A histidine on a loop, flanked by lysines and an arginine, marks one end of the binding site on this Sm domain-containing protein from Candidatus Lokiarchaeota. Beside it lies a largely hydrophobic strand whose backbone is open to hydrogen bonding. The binder is a 93-residue minibinder. All structures and binding outcomes here come from prediction, and none from measurement.

Target sequence: MPPSHDPIATLGTSLGKQVIIKCKRHKTFTGILKSFNTHLNVLLEDVSYAFFERSTEEENAALIEKSENFDRIVLRGDSIVFIGLK

Starting binder: SYEELLRELKRFIEKLGAPYVFAKPSYSEEELEEVVIDFIDYILEYGSEGAGLSKKEFRELVKLVKELAKEKGIEDVEIEDEEDIEEVLRRLR

Backbone model:
């Protein structure tokens, strides 16, 4: 499905549903979309947070994927790269 | 050429029909690599064979990912499934 002309209206169709939010520095938040505003500040519930860390302090060190869970989190719109709608 | 591959990958992924909203109407060159890597990751989670990628679409994605990896000096890439693509993406991060 091609992207909508009105991204805010498109996002509204996912209220109450699980979304995947890709943020800067390859951070991923997966959770239930509870609310948002026109600046894409987003409230998620039942959140799974995935991120990467280097295994050592060396630049070439292997990346390790880690995860954490949150009951509720607010994401600022300026940290979001895109939102995947399920 | 690397940037051109990134833009080609983004265009290809955009045509696959997964529903999404980009936070910005456009991204700078510096942002584009991050955007494309994360967009592929999303497509694989949403658009795997069970969720929407045809065999032809998967083969084209593999071709483009191999070309991108080659431009980064990652040459011994064998890709048979989405797990192999995810491993390449980890090496690109």
């Amino acid at each position: 499905m091609p992207p909508s002309h009105d991204p805010i209206a498109t996002l509204g169709t996912s209220l109450g549903k699980q979304v995947i939010i890709k943020c800067k520095r390859h951070k991923t938040f997966t959770g239930i979309l509870k609310s948002f505003n026109t600046h894409l500040n987003v409230l998620l519930e039942d959140v799974s947070y995935a991120f990467f860390e280097r295994s050592t302090e060396e630049e070439n060190a292997a990346l390790i994927e880690k995860s954490e869970n949150f009951d509720r989190i607010v994401l600022r719109g300026d940290s979001i790269v895109f939102i995947g709608l399920k | 050429s690397y940037e051109e591959l990134l833009r080609e990958l983004k265009r290809f992924i955009e045509k696959l029909g997964a529903p999404y909203v980009f936070a910005k109407p456009s991204y700078s060159e510096e942002e584009l690599e991050e955007v494309v890597i994360d967009f592929i990751d999303y497509i694989l989670e949403y658009g795997s064979e069970g969720a929407g990628l045809s065999k032809k679409e998967f083969r084209e994605l593999v071709k483009l990912v191999k070309e991108l990896a080659k431009e980064k000096g990652i040459e011994d890439v064998e890709i048979e499934d989405e797990e192999d693509i995810e491993e390449v993406l980890r090496r690109l991060r």

A binder loop runs along the strand, with Pro19, Val21 and Ala23 making backbone hydrogen bonds to target Leu85, Ile83 and Val81, respectively. The binder's second helix sets Phe39 and Tyr42 against target Phe82, while its Glu34, Ile37 and Asp38 gather around the histidine, target His26. Each design changes the template, meaning the best binder so far, which is initially the starting sequence.

## Design 1: Ile37Met

With Ile37Met, computed binding goes down sharply. In the template, this second-helix isoleucine rests against target His26; with methionine, the binder cannot be placed reliably. A compact, branched side chain may support the histidine better than a long, flexible one.

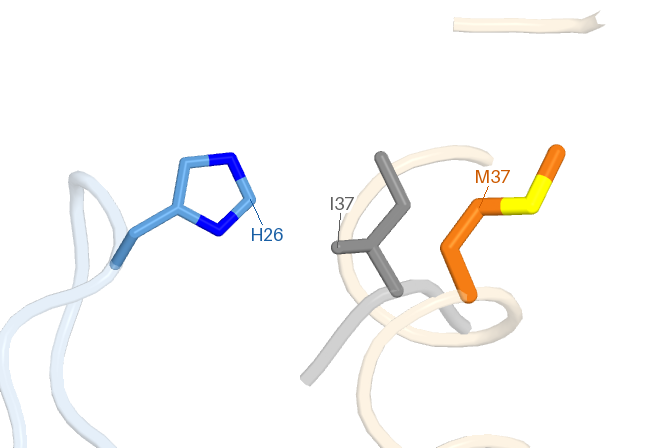
Ile37Met beside target His26, with the old side chain in gray, the new one in orange and the target in blue. These views use one predicted model apiece and draw its polar contacts as dashes; the description keeps to bonds found in a majority of the models.

## Design 2: Pro19Tyr + Glu34Lys

The pair Pro19Tyr + Glu34Lys ranks far lower. Binder Pro19 normally lies against target Leu85, and Glu34 hydrogen-bonds to the backbone of target Arg25 and His26. No dependable complex emerges. Reversing a charge beside target Lys24 is a plausible cause, although the two changes are not separated.

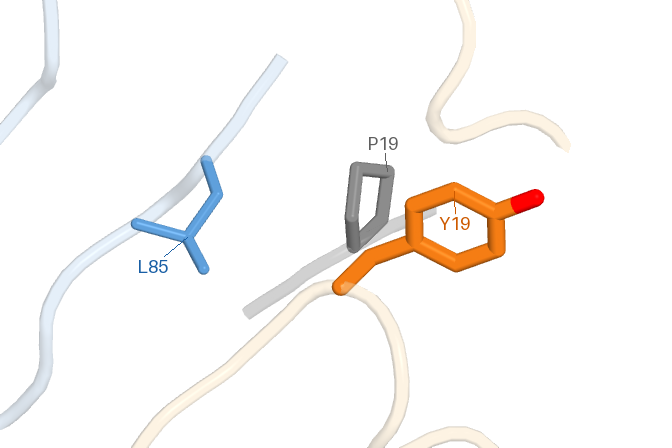
Pro19Tyr next to target Leu85.

## Design 3: Val35Tyr + Arg93Trp

Val35Tyr + Arg93Trp sends computed binding steeply down. Val35, in the second helix, touches target Val81, and the binder's terminal Arg93 lies against target His26, Phe52 and Leu63. Either new aromatic ring could crowd its surroundings, but the model is too uncertain to show this.

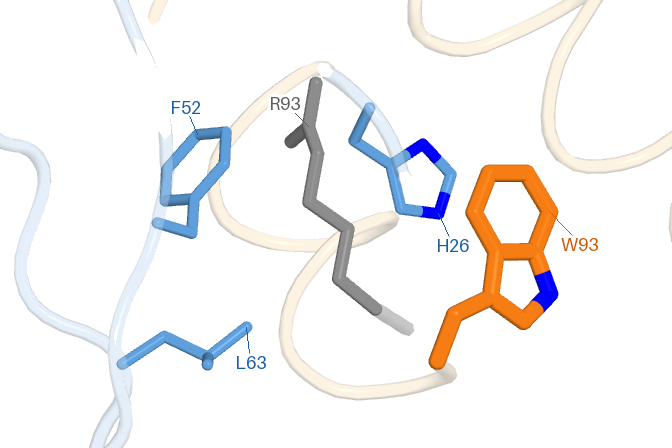
Arg93Trp laid onto the template's pose, with target His26, Phe52 and Leu63.

## Design 4: Ala18Val + Asp38Phe

Combining Ala18Val + Asp38Phe gives a design that ranks much lower. Binder Ala18 only grazes target Met1, whereas Asp38 contacts target Lys22 and hydrogen-bonds to His26. The variant has no convincing placement. Phenylalanine offers neither the charge nor the hydrogen bond, making it the likelier cause.

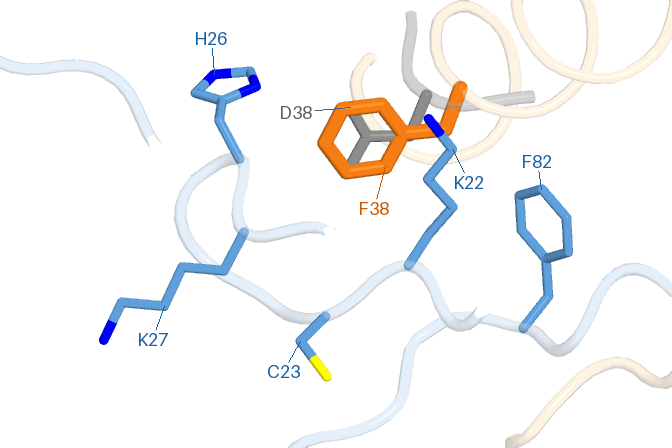
Asp38Phe among target Lys22, His26 and Phe82.

## Design 5: Tyr27Phe

With Tyr27Phe, computed binding goes up, and this design becomes the template. Removing the hydroxyl costs this loop residue a hydrogen bond to the backbone of target Val81, but the ring stays against that valine, and binder Asp38 gains contact with target Phe82. Perhaps the bond does not repay the cost of taking a hydroxyl out of water.

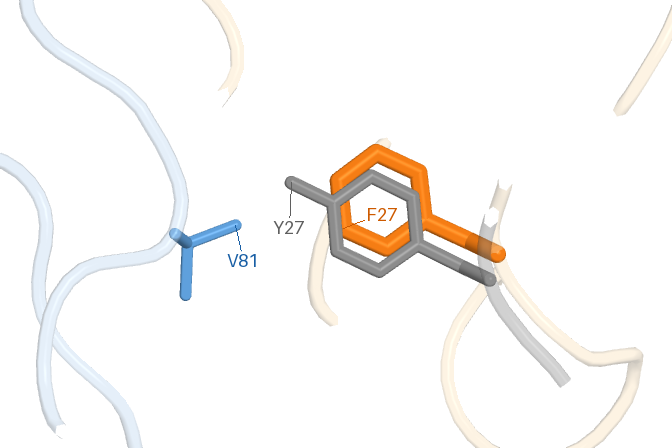
Tyr27Phe beside target Val81.

## Design 6: Val21Arg + Arg93Tyr

Val21Arg + Arg93Tyr ranks far lower than the new template. Binder Val21 sits among target Pro7, Thr10 and Leu85, a mostly nonpolar patch where a long, charged side chain would be costly to bury. The terminal arginine near target His26 is also replaced, and with no reliable complex, neither change can be singled out.

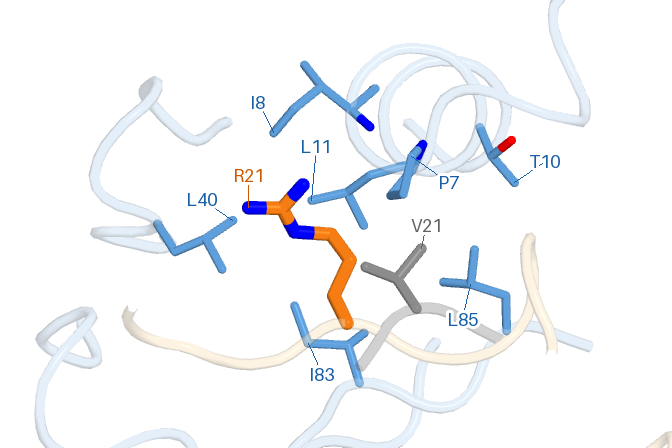
Val21Arg among target Pro7, Thr10, Leu11, Ile83 and Leu85.

## Design 7: Tyr20Pro + Val21Ile

Tyr20Pro + Val21Ile ranks higher, and both changes carry forward. Binder Ile21 keeps the valine's contacts and also reaches target Leu11, while Pro20, like the tyrosine, only skims the strand. Binder Glu34 gains a hydrogen bond to the backbone of target His26, though Pro19 loses its bond and packing with target Leu85. The extra carbon may fill the patch better, and proline may stiffen the loop; either could account for the gain.

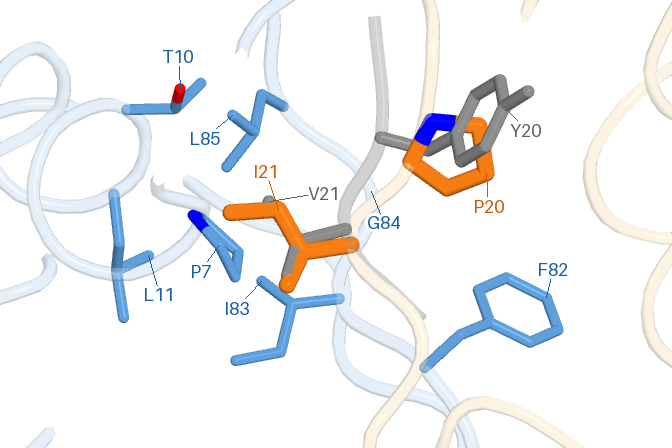
Tyr20Pro + Val21Ile with target Pro7, Thr10, Leu11 and the strand from Phe82 to Leu85.

## Design 8: Phe22Tyr + Tyr42Phe

Computed binding goes down sharply with Phe22Tyr + Tyr42Phe. One ring gains a hydroxyl and the other loses one, yet both still meet target Phe82. Elsewhere, binder Ile21 leaves target Thr10, Phe27 leaves target Val81, and Glu49 loses a salt bridge to target Lys86. The local contacts do not explain so large a drop.

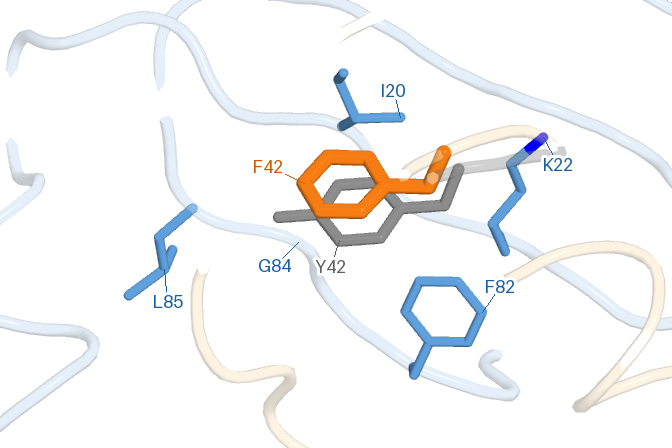
Tyr42Phe with target Ile20, Phe82, Gly84 and Leu85.

## Design 9: Glu45Ser + Arg93His

The design carrying Glu45Ser + Arg93His ranks much lower. In the template, second-helix Glu45 brushes target Ile20 and Lys22, while Arg93 rests on target His26 and Phe52. Both replacements give up length and charge, which may matter, but the binder's position is too uncertain to tell.

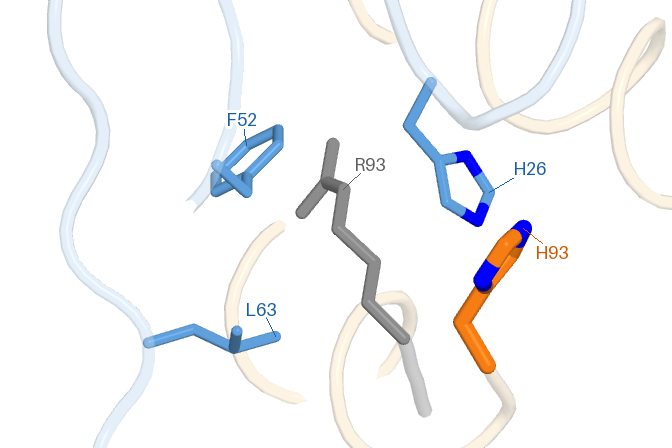
Arg93His superimposed on the template's pose, near target His26, Phe52 and Leu63.

## Design 10: Asp38Tyr

Asp38Tyr alone takes computed binding far down. The tyrosine abandons target Lys22 and His26 for Phe82 and Gly84, and the binder shifts. Its Pro20 gains a backbone bond to target Leu85, but Ile21 loses target Pro7, Thr10 and Leu11. The small, acidic aspartate apparently helps hold the whole interface in position.

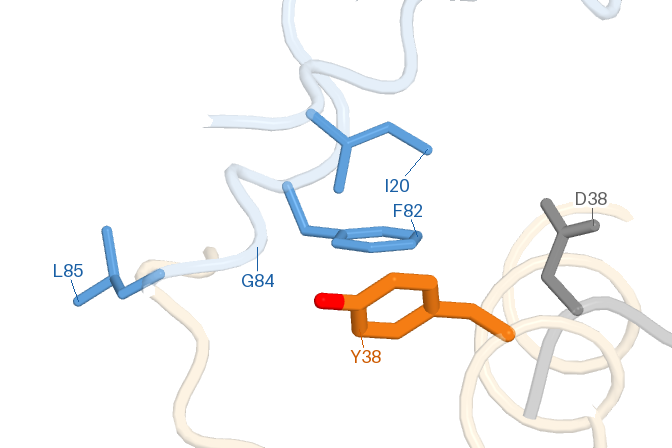
Asp38Tyr with target Ile20, Phe82, Gly84 and Leu85, the old binder laid onto the new pose.

## Design 11: Pro19Arg + Arg93Phe

Pro19Arg + Arg93Phe ranks far lower. Binder Pro19 has only marginal contact with target Leu85 in this template, and Arg93 lies on target His26 and Phe52. No trustworthy complex is predicted. Every replacement of Arg93 so far accompanies a large loss, but always alongside another change.

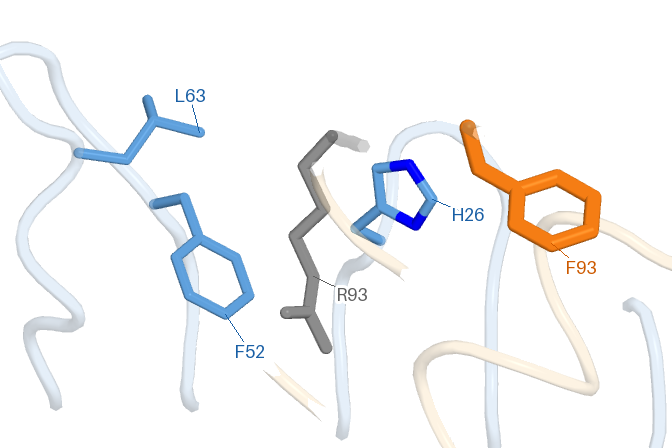
Arg93Phe overlaid on the template's pose, with target His26, Phe52 and Leu63.

## Design 12: Glu14Arg + Pro19Tyr

Computed binding goes up with Glu14Arg + Pro19Tyr, and the template takes both changes. Position 14, in the first helix, has no steady target contact before or after. Binder Tyr19 now lies against target Pro2 and Pro3, although Ile21 loses target Leu85 and Glu49 loses its bridge to target Lys86.

Aromatic rings pack well on prolines, so tyrosine is the likelier contributor. This also casts suspicion on Glu34Lys in design 2, though the loop has changed since then.

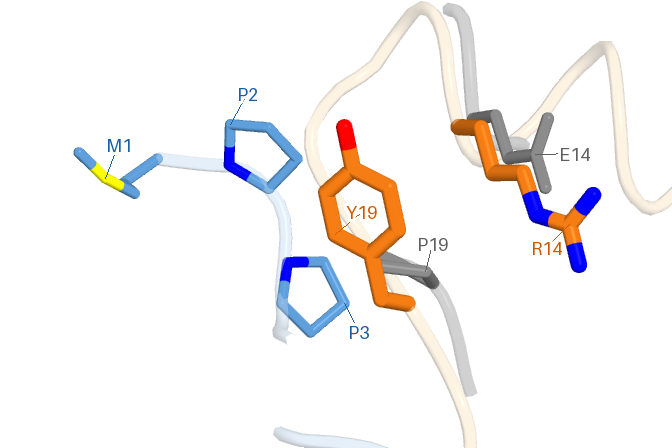
Glu14Arg + Pro19Tyr with target Met1, Pro2 and Pro3.

## Design 13: Phe22Arg

The single change Phe22Arg ranks much lower. The loop phenylalanine packs against target Phe82, which arginine merely brushes. Despite some new contacts elsewhere, binder Tyr19 loses target Pro2 and Glu34 loses target Lys24. A flexible, charged chain seems a poor substitute for a ring on this nonpolar surface.

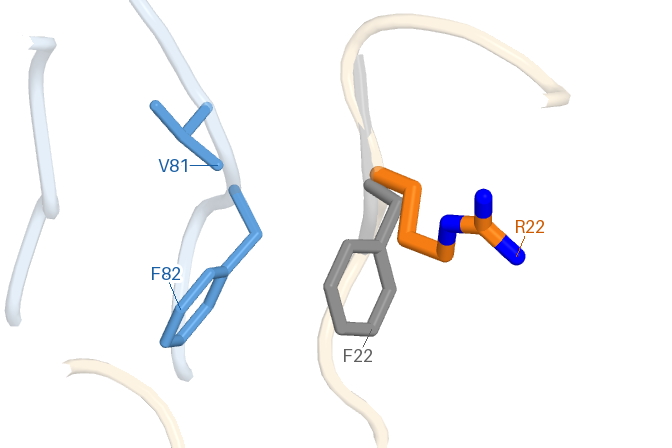
Phe22Arg beside target Val81 and Phe82.

## Design 14: Ala18Met + Asp38Ser

With Ala18Met + Asp38Ser, computed binding goes down steeply. Binder residue 18 makes no lasting contact in either form. Ser38 still touches target Lys22 but loses both packing and hydrogen bonding with His26. That loss is the probable cause, and new salt bridges from binder Glu45 and Glu49 to target Lys22 and Lys86 do not compensate.

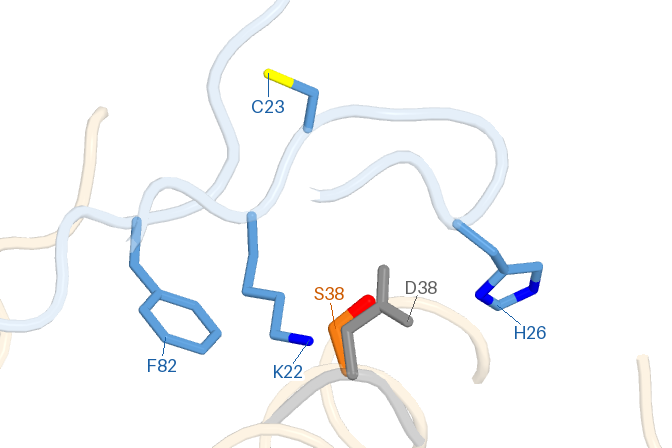
Asp38Ser with target Lys22, Cys23, His26 and Phe82.

## Design 15: Ala23Ser + Asp81Ser

Ala23Ser + Asp81Ser leaves computed binding about level, so the template stays. Binder Ser23 keeps the alanine's contacts and adds hydrogen bonds to the backbone of target Ile80 and Val81. The binder's own residue 81, in a loop, has no steady contact either way. The new bonds may simply replace those the hydroxyl would make with water.

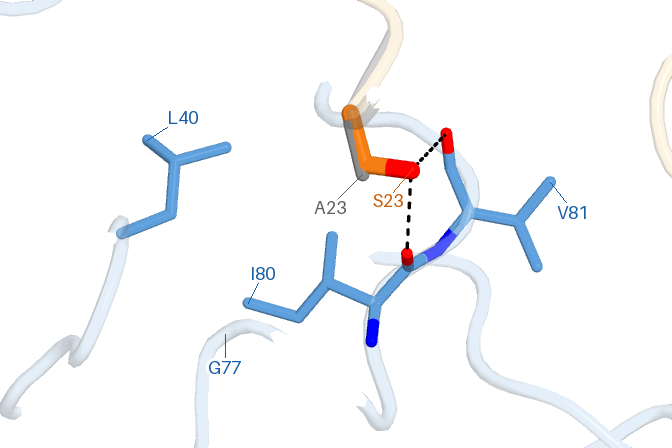
Ala23Ser among target Leu40, Gly77, Ile80 and Val81.

## Design 16: Pro20Arg

Pro20Arg ranks far lower. Where proline skims the strand, arginine forms a backbone hydrogen bond with target Leu85, but the binder shifts. Its Tyr19 comes off target Pro2 and Pro3, and Ile21 off target Thr10. Proline may serve mainly to shape the loop for its neighbors.

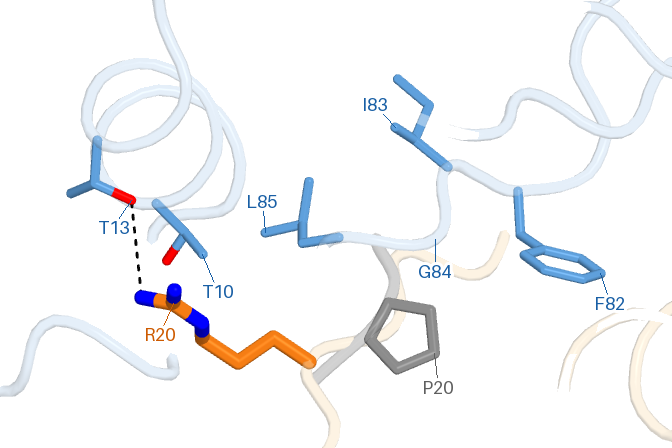
Pro20Arg with target Thr10, Thr13 and the strand from Phe82 to Leu85.

## Design 17: Phe22Pro + Phe39Leu

For Phe22Pro + Phe39Leu, computed binding goes down. Both binder phenylalanines contact target Phe82; Leu39 still does, but Pro22 scarcely reaches it. Binder Pro20 and Asp38 gain contact with that ring, while Tyr19 loses target Pro3 and Val35 loses target Val81. Reduced aromatic packing is a reasonable explanation, with each change's share unknown.

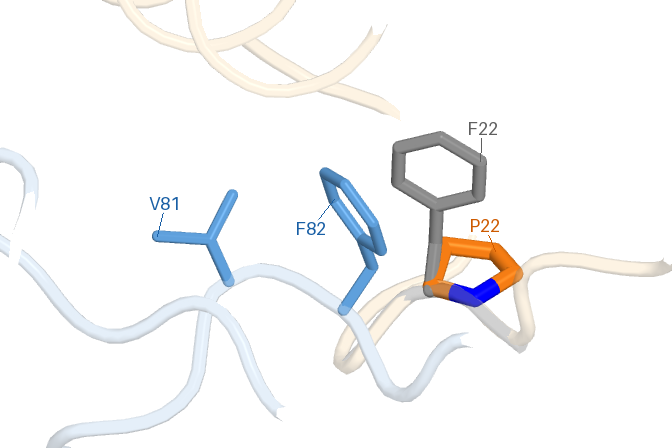
Phe22Pro next to target Val81 and Phe82.

## Design 18: Ala23Leu

The Ala23Leu design ranks much lower. Alanine fits against target Ile80 and Val81 and bonds to the latter's backbone. Leucine loses that packing and the bond, while binder Phe27 and Tyr19 also lose their partners. Since serine is tolerated here, size is the likely problem: a bulky side chain can hold two backbones apart.

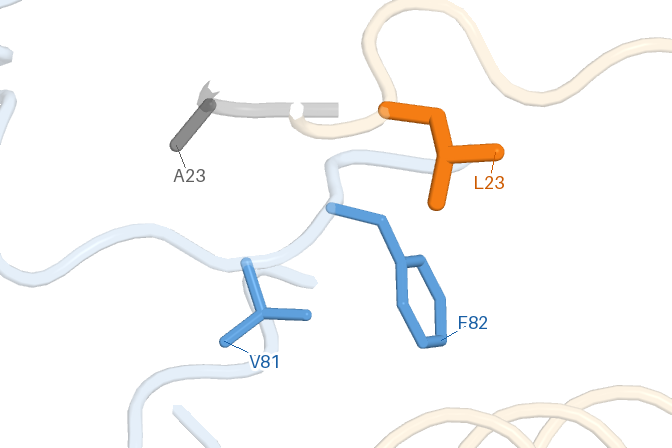
Ala23Leu near target Val81 and Phe82, the old binder laid onto the new pose.

## Design 19: Tyr42Phe + Glu45Gln

Tyr42Phe + Glu45Gln brings computed binding sharply down. Both helix positions keep their packing on target Ile20, but Phe42 lacks the tyrosine's hydrogen bond to the backbone of target Leu85. The binder shifts, and its Tyr19 leaves target Pro2 and Pro3. Design 8 also hints that this hydroxyl matters, although its template shows no such bond and neither design isolates the change.

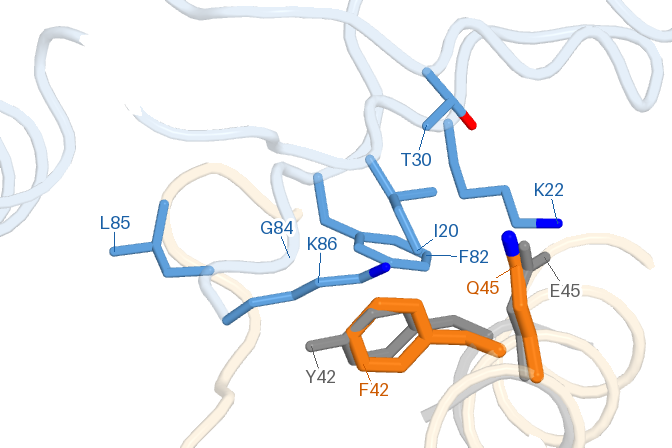
Tyr42Phe + Glu45Gln with target Ile20, Lys22, Phe82, Gly84 and Leu85.

## The resulting binder

The best overall is design 12, which carries Glu14Arg + Pro19Tyr + Tyr20Pro + Val21Ile + Tyr27Phe. It ranks far higher than the starting binder, and its interface is predicted with confidence.

Final binder: SYEELLRELKRFIRKLGAYPIFAKPSFSEEELEEVVIDFIDYILEYGSEGAGLSKKEFRELVKLVKELAKEKGIEDVEIEDEEDIEEVLRRLR

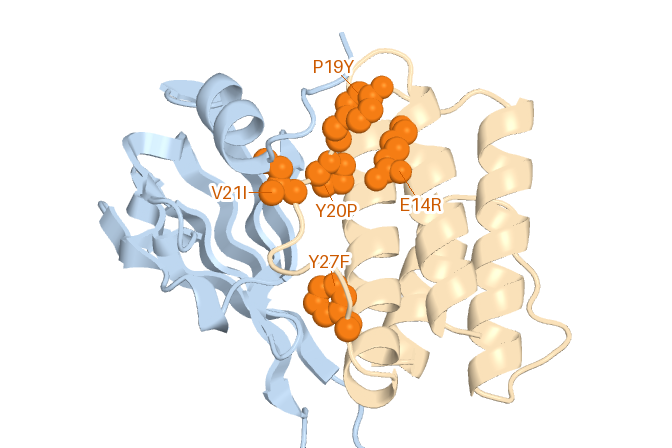
The final complex, with the target in pale blue, the binder in pale orange and the side chains that differ from the start as orange spheres.

Along the target's strand, the predictions favor a binder loop that makes backbone hydrogen bonds from positions 21 and 23. They prefer a small residue at 23, phenylalanine at 22 against target Phe82, and phenylalanine at 27 against target Val81. Paired changes also support tyrosine at 19 for the target's N-terminal prolines, proline at 20, and isoleucine at 21 for target Thr10 and Leu11.

Around target His26 and Lys22, they favor isoleucine at binder position 37 and aspartate at 38. The best model also retains the binder's acidic Glu34 and Asp41, aromatic Phe39 and Tyr42, and terminal Arg93, though none is tested alone. The predictions argue against bulk at 23, rings at 38, and arginine at 20, 22 and probably 21. Added hydrogen bonds or salt bridges do not ensure better computed binding, which favors close nonpolar packing along the strand with the polar contacts to the histidine intact.